Editing a minibinder against a Chitinibacteraceae lysozyme

The target is a lysozyme from Chitinibacteraceae, or possibly one domain of it. Lysozymes cleave the peptidoglycan of bacterial cell walls. The site is formed by two helical stretches, one near the N-terminus and one further along the chain, together with the loops leading into them. The binder is a helical protein of 85 residues. Every structure here is computed, and every gain, loss or tie is an estimate rather than a measurement.

Target sequence: MAKLNAKTIAATVATLSLAATMLVKPFEGKRNVTYLDPIGIPTACYGHTGPTVRVGQVNTDAQCNALLEVDLASALADVDRCTPNLATSPRAAFTSLAFNIGGAKYCASSLAKKANAGDLRGACAELSRWVYAAGKPLNGLIKRRAAERAICEQDMHRRSG

Starting binder: DLTLEFVDANLEEKVKMLQKFLEYFEENVNPSKEIQEQLKDVYDTIPKMGAEALTKVLAIVIQRYKEYKDKNDDKDDKKKKKKKK

Predicted structure:
């Protein structure tokens, strides 16, 4: 671990809380009973997958929340690696995006390039592009990206003044 | 599996897991004086953390541990291969 401090911990907890409560939980839906997704992958809770997930397994709400925290911590690590030094609001929004689309796509995105170039408002706007599944725009993704963009931009008036 | 251990852990078990990982980092990462002070602040905060904050902090620390082990397992594997020569 390269760096650990009380200031970083508080900001990181705030980021994860914001991403989970305002973005991921409202849009991912939760299934306490493990199921097969449309392509046959055993899936639990808020979309968790992995070698220990078995169809028919029943998870408590506490277990679902713990699985979400594991997956959000992984997405946050990708965001921090590829776009370091983000403030809490954009960090939470981009973590929610990386959770949904995967870290590899996030890190290769024009969103990440704009964030690293100092164009944070442009990076927030790039969220609106991630609305397709199987070549078609989905209303659910459009609504989700708009919520992420609102969080991304919520504190920018204070900084632009 | 750390994910299963984490998911199934109650609050008291999560505290013990967090303390063990922080001790691991102090002993194996050789942190700077500034980081050592920050680790102490986290240690002192553990009894005051609510369940949600504790769960989030532990998930972060587990992720950092996995990343650290991946790097050091690669180094250890290279050293072991040279010894078997």
């Amino acid at each position: 671990m390269a760096k650990l401090n009380a200031k970083t911990i508080a900001a990181t907890v705030a980021t994860l809380s914001l991403a989970a409560t305002m973005l991921v939980k409202p849009f991912e839906g939760k299934r306490n009973v493990t199921y097969l997704d449309p392509i046959g992958i055993p899936t639990a809770c808020y979309g968790h997958t992995g070698p220990t997930v078995r169809v028919g397994q029943v998870n408590t709400d506490a277990q679902c929340n713990a699985l979400l925290e594991v997956d959000l911590a992984s997405a946050l690590a990708d965001v921090d690696r590829c776009t370091p030094n983000l403030a809490t609001s954009p960090r939470a929004a981009f973590t929610s995006l990386a959770f949904n689309i995967g870290g590899a796509k996030y890190c290769a995105s024009s969103l990440a390039k704009k964030a690293n170039a100092g164009d944070l408002r442009g990076a927030c706007a790039e969220l609106s592009r991630w609305v397709y599944a199987a070549g078609k725009p989905l209303n659910g993704l459009i609504k989700r990206r708009a919520a992420e963009r609102a969080i991304c931009e919520q504190d920018m008036h204070r900084r632009s003044g | 599996d750390l994910t299963l251990e984490f998911v199934d852990a109650n609050l008291e078990e999560k505290v013990k897991m967090l303390q063990k990982f922080l001790e691991y980092f102090e002993e194996n990462v050789n942190p700077s004086k500034e980081i050592q002070e920050q680790l102490k602040d986290v240690y002192d905060t553990i009894p005051k953390m609510g369940a949600e904050a504790l769960t989030k902090v532990l998930a972060i620390v587990i992720q950092r541990y996995k990343e650290y082990k991946d790097k050091n397992d690669d180094k250890d594997d290279k050293k072991k291969k040279k010894k078997k020569k």

In the starting model, the binder's first helix lies against target Thr52, Gln63, Ala66, Leu67 and Val70. Its third helix meets target Leu4, Asn5 and Ile9, while its fourth spans both helical stretches and forms salt bridges to target Glu69 and Asp80. All edits are to the binder, and each design is built from the best design so far and compared with it.

Design 1. Together, Leu4Gln, Leu39Phe, Asp41Tyr and Ile60Ala give a large predicted loss. The variant cannot be placed reliably on the target, so only the old contacts offer clues. Binder Leu4 rests on target Thr52, and binder Ile60 on target Thr12 and Leu16, while positions 39 and 41 only graze the site. Alanine could leave a hollow where isoleucine sits, and the new aromatic rings could crowd the edge, but no single edit can be blamed.

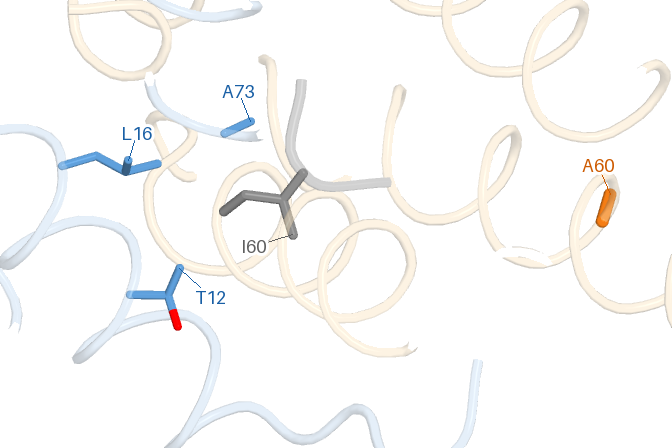
Ile60Ala near target Thr12, Leu16 and Ala73, with the variant overlaid on the earlier pose, the old side chain gray, the new one orange and target residues blue. Each close-up shows one of several predicted models, with close polar atoms joined by dashes; the description keeps to bonds found in a majority of the models.

Design 2. Gln38Arg leaves predicted affinity about the same. In the third helix, glutamine lies against target Leu4 and Asn5; arginine lies against Lys3 and Leu4, bringing like charges close together. Elsewhere, binder Asp41 gains a hydrogen bond to the backbone of target Ala6 and binder Val57 reaches target Ile9, while binder Thr55 leaves target Glu69. These changes may cancel out, and the edit is not kept.

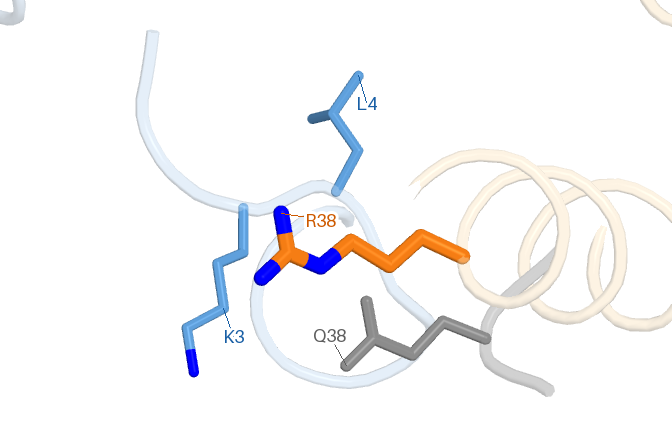
Gln38Arg beside target Lys3 and Leu4, with the old binder overlaid on the new pose.

Design 3. With Val7Phe, the modelled interface deteriorates. Valine in the first helix nestles among target Gln63, Ala66 and Leu67. Phenylalanine keeps Ala66 but trades the others for Ala62 and Asn65, and binder Gln63 loses touch with target Ala73. The rigid ring seems to fit poorly where valine sits, and new contacts from binder Asp41 and Tyr68 evidently do not compensate.

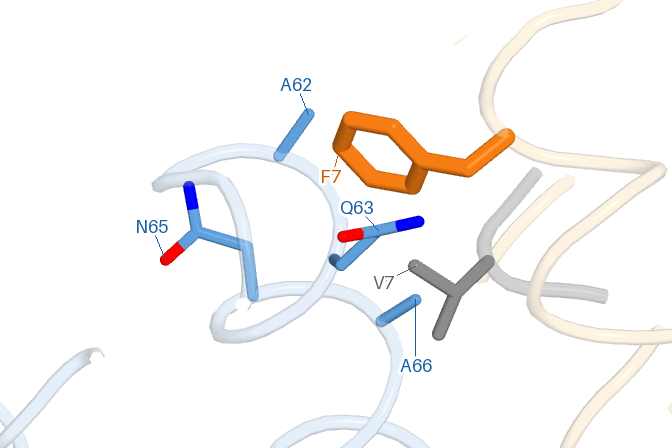
Val7Phe near target Ala62, Gln63, Asn65 and Ala66, with the old binder superposed on the new pose.

Design 4. The combination of Phe25Leu, Val29Met, Ala59Met and Glu67Ile is expected to reduce affinity. Positions 25 and 29, in the second helix, have no lasting contact with the target before or after. In the fourth helix, Met59 extends alanine's contact with target Glu69 to Val70 and Ala73, and Ile67 meets target Met1, whereas glutamate only brushes Ala77. These added contacts do not explain the loss; the cost might lie in the binder's own packing.

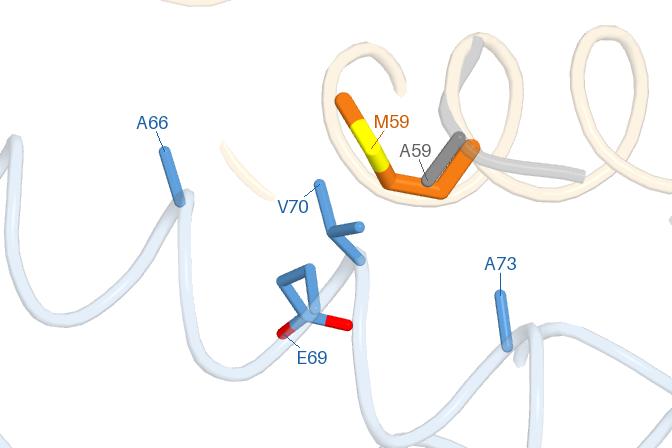
Ala59Met with target Ala66, Glu69, Val70 and Ala73.

Design 5. Asp8Thr sharply lowers predicted affinity. Aspartate in the first helix forms a hydrogen bond with target Gln63, and with threonine no dependable binding pose emerges. Threonine can also form hydrogen bonds, but it is uncharged, branches close to the backbone and is less suited to a helix. Since this edit stands alone, it points to Asp8 as an important polar anchor.

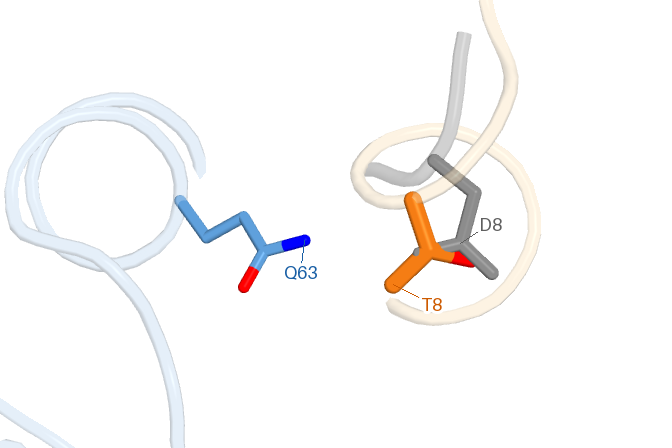
Asp8Thr next to target Gln63.

Design 6. Val7Arg makes little difference to predicted affinity. Arginine preserves valine's contacts with target Gln63 and Leu67, gives up Ala66 and adds a hydrogen bond to Asn59. Size alone therefore cannot account for the phenylalanine result: a flexible chain can apparently follow the surface and carry its polar tip to a partner. The starting binder remains the best design so far.

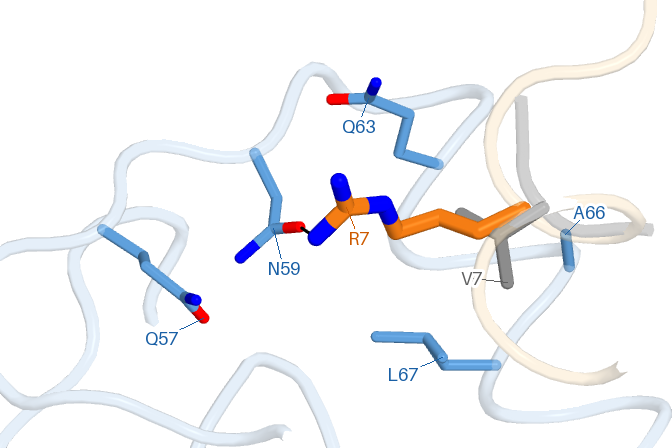
Val7Arg among target Gln57, Asn59, Gln63, Ala66 and Leu67.

Design 7. When Leu39Phe, Asp41Leu, Lys56Ile and Ile60His are combined, the modelled interface deteriorates badly. The binder's placement becomes uncertain. In the starting model, binder Lys56 runs along target Val13, Leu16 and Ser17 and forms a salt bridge with Glu69, which isoleucine cannot do. Histidine at 60 would put a polar ring against target Thr12 and Leu16. Either could be costly, though the edits at the marginal positions 39 and 41 may contribute too.

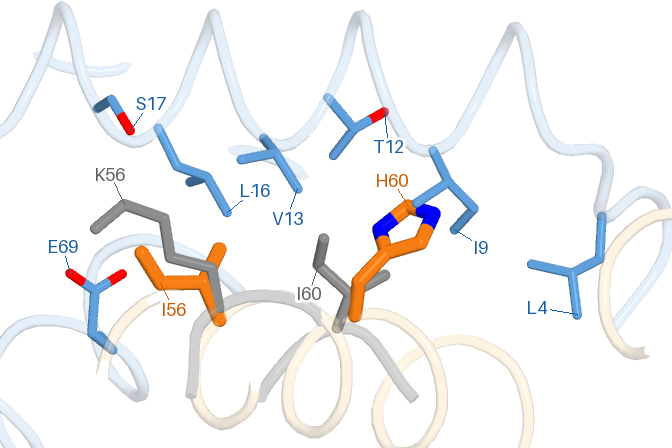
Lys56Ile and Ile60His near target Thr12, Val13, Leu16, Ser17 and Glu69, with the variant overlaid on the earlier pose.

Design 8. Gln38Leu, Thr55Tyr, Ala59Glu and Arg64Met bring a steep predicted loss. Again there is no trustworthy pose to inspect. Binder Thr55 and Ala59 both sit against target Glu69, so tyrosine may crowd that spot and glutamate may be repelled. Methionine cannot keep the salt bridge from binder Arg64 to target Asp80, and leucine removes a polar group near target Leu4 and Asn5. Their separate effects are unknown.

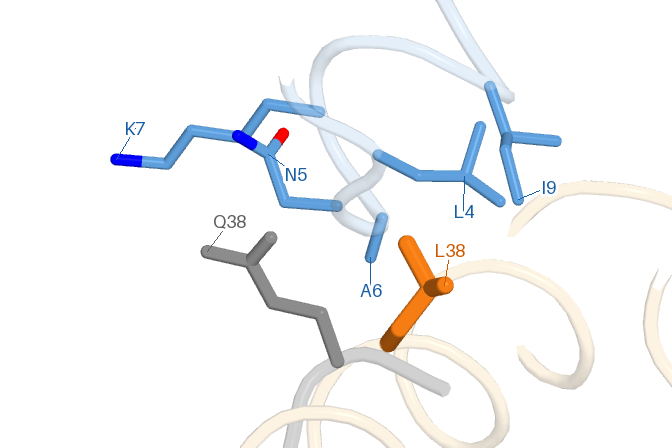
Gln38Leu near target Leu4, Asn5, Ala6, Lys7 and Ile9.

Design 9. After Phe6Leu, predicted affinity is essentially unchanged. The phenylalanine in the first helix covers target Ala66 and Val70, whereas leucine only just reaches Val70. Binder Phe25 picks up target Leu4, and binder Lys56 loses target Leu16. The aromatic ring thus seems dispensable when another hydrophobic side chain replaces it, but the edit offers no advantage and is dropped.

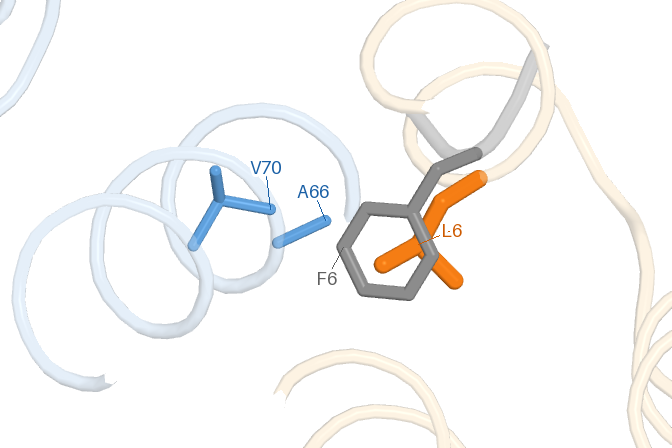
Phe6Leu facing target Ala66 and Val70.

Design 10. Phe6Gln is expected to reduce affinity greatly. The ring over target Ala66 and Val70 gives way to a polar amide, and the model no longer settles on a credible pose. Since leucine is tolerated with little target contact, the likely requirement at position 6 is hydrophobic character, perhaps as much to support the binder's first helix as to cover the target.

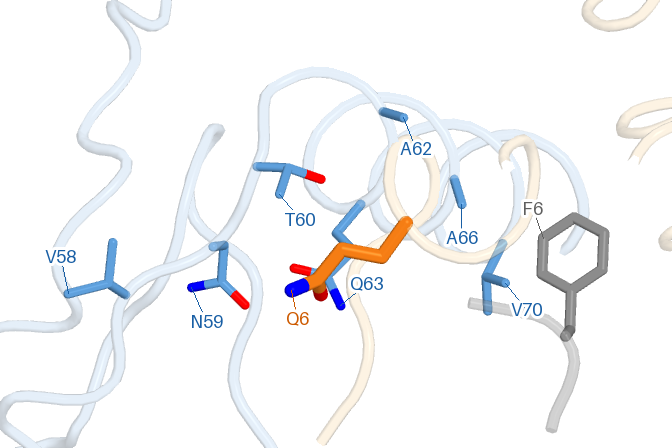
Phe6Gln near target Ala62, Gln63, Ala66 and Val70, with the variant superposed on the earlier pose.

Design 11. Thr3Ile yields a large predicted gain. Threonine, near the start of the first helix, only skims target Leu67 and Val70; isoleucine sits firmly against Ala66 and Val70. Exchanging a hydroxyl for a larger hydrocarbon group plausibly buries this nonpolar patch better. Binder Glu67 also gains contact with target Met1, while binder Thr55 loses target Glu69. This becomes the best design so far, and Ile3 is carried forward.

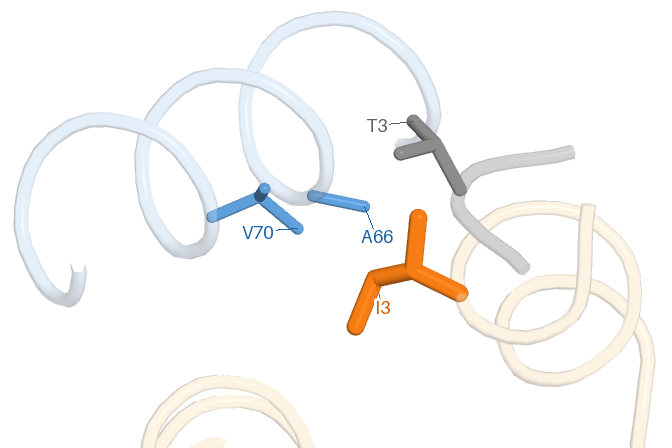
Thr3Ile against target Ala66 and Val70, with the old binder overlaid on the new pose.

Design 12. With Lys84Tyr, the modelled interface holds roughly steady. The position lies in the binder's charged C-terminal tail, and neither side chain makes a persistent contact with the target. An aromatic ring presumably has little to offer without a surface to cover, so lysine stays.

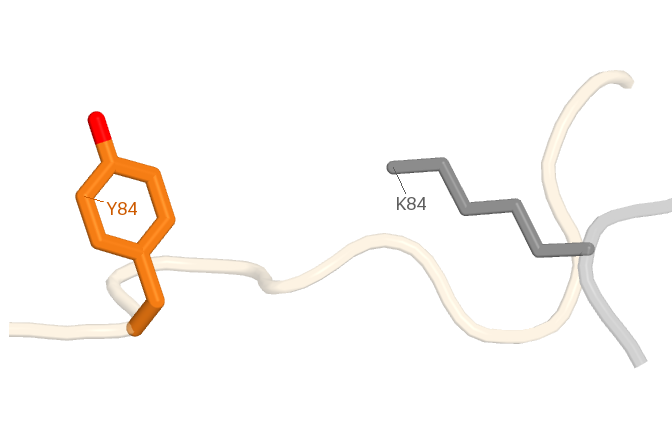
Lys84Tyr, with the old binder overlaid on the new pose and no target residue near enough to draw.

Design 13. Leu4Trp lowers predicted affinity. In the best design so far, binder Leu4 lies against target Gln63 and Leu67. Tryptophan keeps Leu67 and forms a hydrogen bond with target Thr52, but the pose shifts. Binder Phe6 moves onto target Ala66 and Val70, and binder Val7 swaps Ala62 for Ala66; meanwhile binder Ile3 loses Ala66 and binder Gln63 loses Ala77. The bulky ring appears to buy its hydrogen bond at the expense of the overall fit.

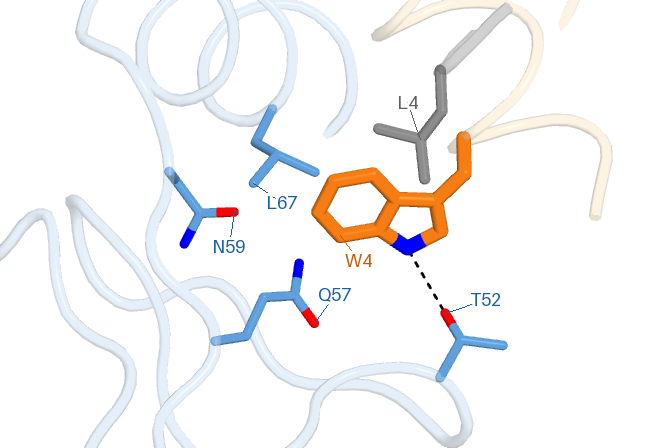
Leu4Trp near target Thr52, Gln57, Asn59 and Leu67, with the old binder superposed on the new pose.

Design 14. With Leu4Phe, Glu34Arg, Asp41Asn and Lys56Glu, predicted affinity is far lower. No convincing pose remains. Reversing the charge at 56 would turn the salt bridge with target Glu69 into a repulsion, and arginine at 34 would add positive charge near target Lys3. Phenylalanine enlarges position 4, and asparagine neutralizes Asp41, which touches target Asn5 and hydrogen-bonds to the backbone of Ala6. The reversal at 56 is a natural suspect, but it is not tested alone.

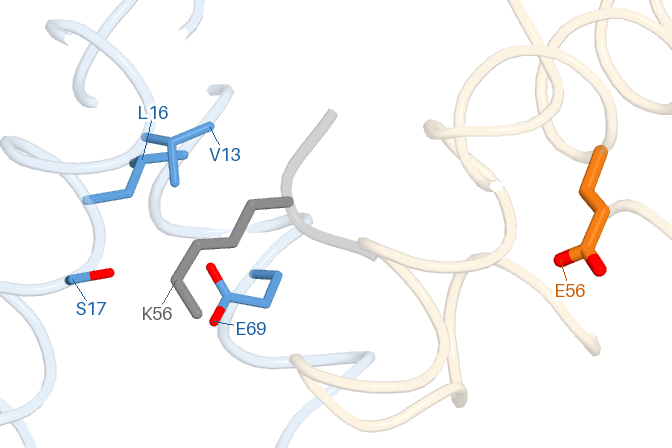
Lys56Glu near target Val13, Leu16, Ser17 and Glu69, with the variant overlaid on the earlier pose.

Design 15. Val7Gly, Gln38Glu, Tyr68Thr and Asp76Pro together are expected to enhance affinity. Binder Val7 rests against target Ala62 and Gln63, whereas glycine only grazes Ala62 and Ala66. Removing the side chain may let the helix settle closer, since the backbone of binder Leu4 gains a hydrogen bond to target Gln63 and binder Asp8 gains one to target Thr60. Glu38 stays against target Lys3 and Leu4, where negative charge may be welcome, but lacks glutamine's hydrogen bond to the Leu4 backbone. Thr68 gives up tyrosine's contact with target Met1, binder Arg64 loses a hydrogen bond to the backbone of target Ala2, and position 76, in a loop, stays clear of the target. The credit belongs to the group, and all four edits are kept.

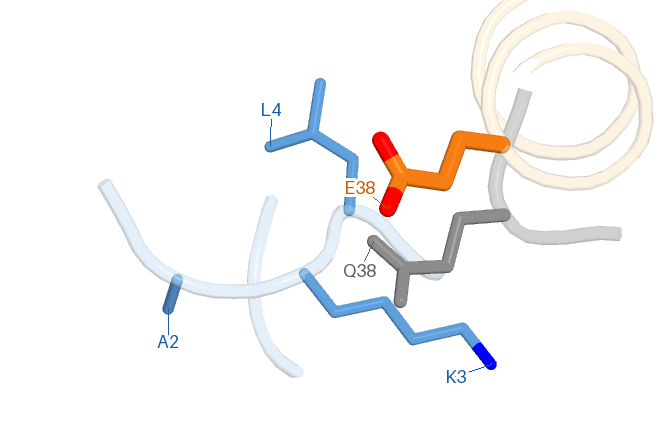
Gln38Glu beside target Ala2, Lys3 and Leu4.

Design 15 is the best overall, combining Thr3Ile with Val7Gly, Gln38Glu, Tyr68Thr and Asp76Pro. Its interface is modelled with confidence, and its predicted affinity is far higher than the starting binder's.

Final binder: DLILEFGDANLEEKVKMLQKFLEYFEENVNPSKEIQEELKDVYDTIPKMGAEALTKVLAIVIQRYKETKDKNDDKPDKKKKKKKK

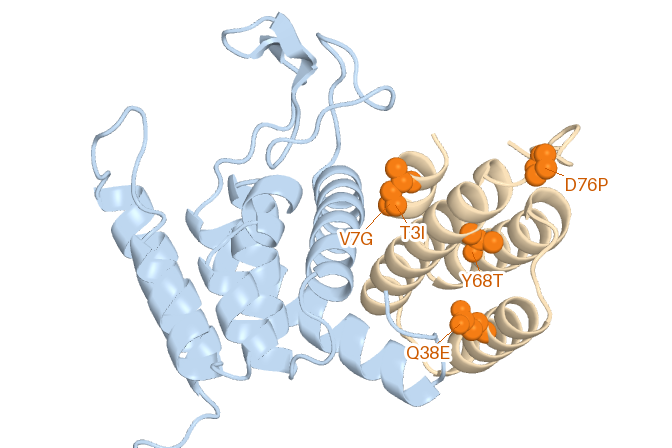
The final complex, with the target pale blue, the binder pale orange and side chains that differ from the start shown as orange spheres.

In the binder's first helix, the predictions favor isoleucine at 3 over target Ala66 and Val70, leucine at 4 against target Gln63 and Leu67, a hydrophobic residue at 6, and aspartate at 8 to hydrogen-bond with target Thr60 and Gln63. Position 7 accepts valine, arginine and, alongside other edits, glycine. In the third helix, binder Glu38, Asp41, Val42 and Thr45 line the target's N-terminal segment, though the evidence for a preferred charge at 38 is weak.

In the fourth helix, the models favor keeping Lys56 paired with target Glu69, compact residues at 55 and 59, and hydrophobic Ile60 against target Thr12 and Leu16, although these positions change only in combined edits. Binder Gln63 lies along target Ala73, Ser74 and Ala77, and binder Glu67 hydrogen-bonds to the backbone of target Met1. The predictions argue most directly against tryptophan at 4, glutamine at 6, phenylalanine at 7 and threonine at 8, and more tentatively against placing negative charge beside target Glu69.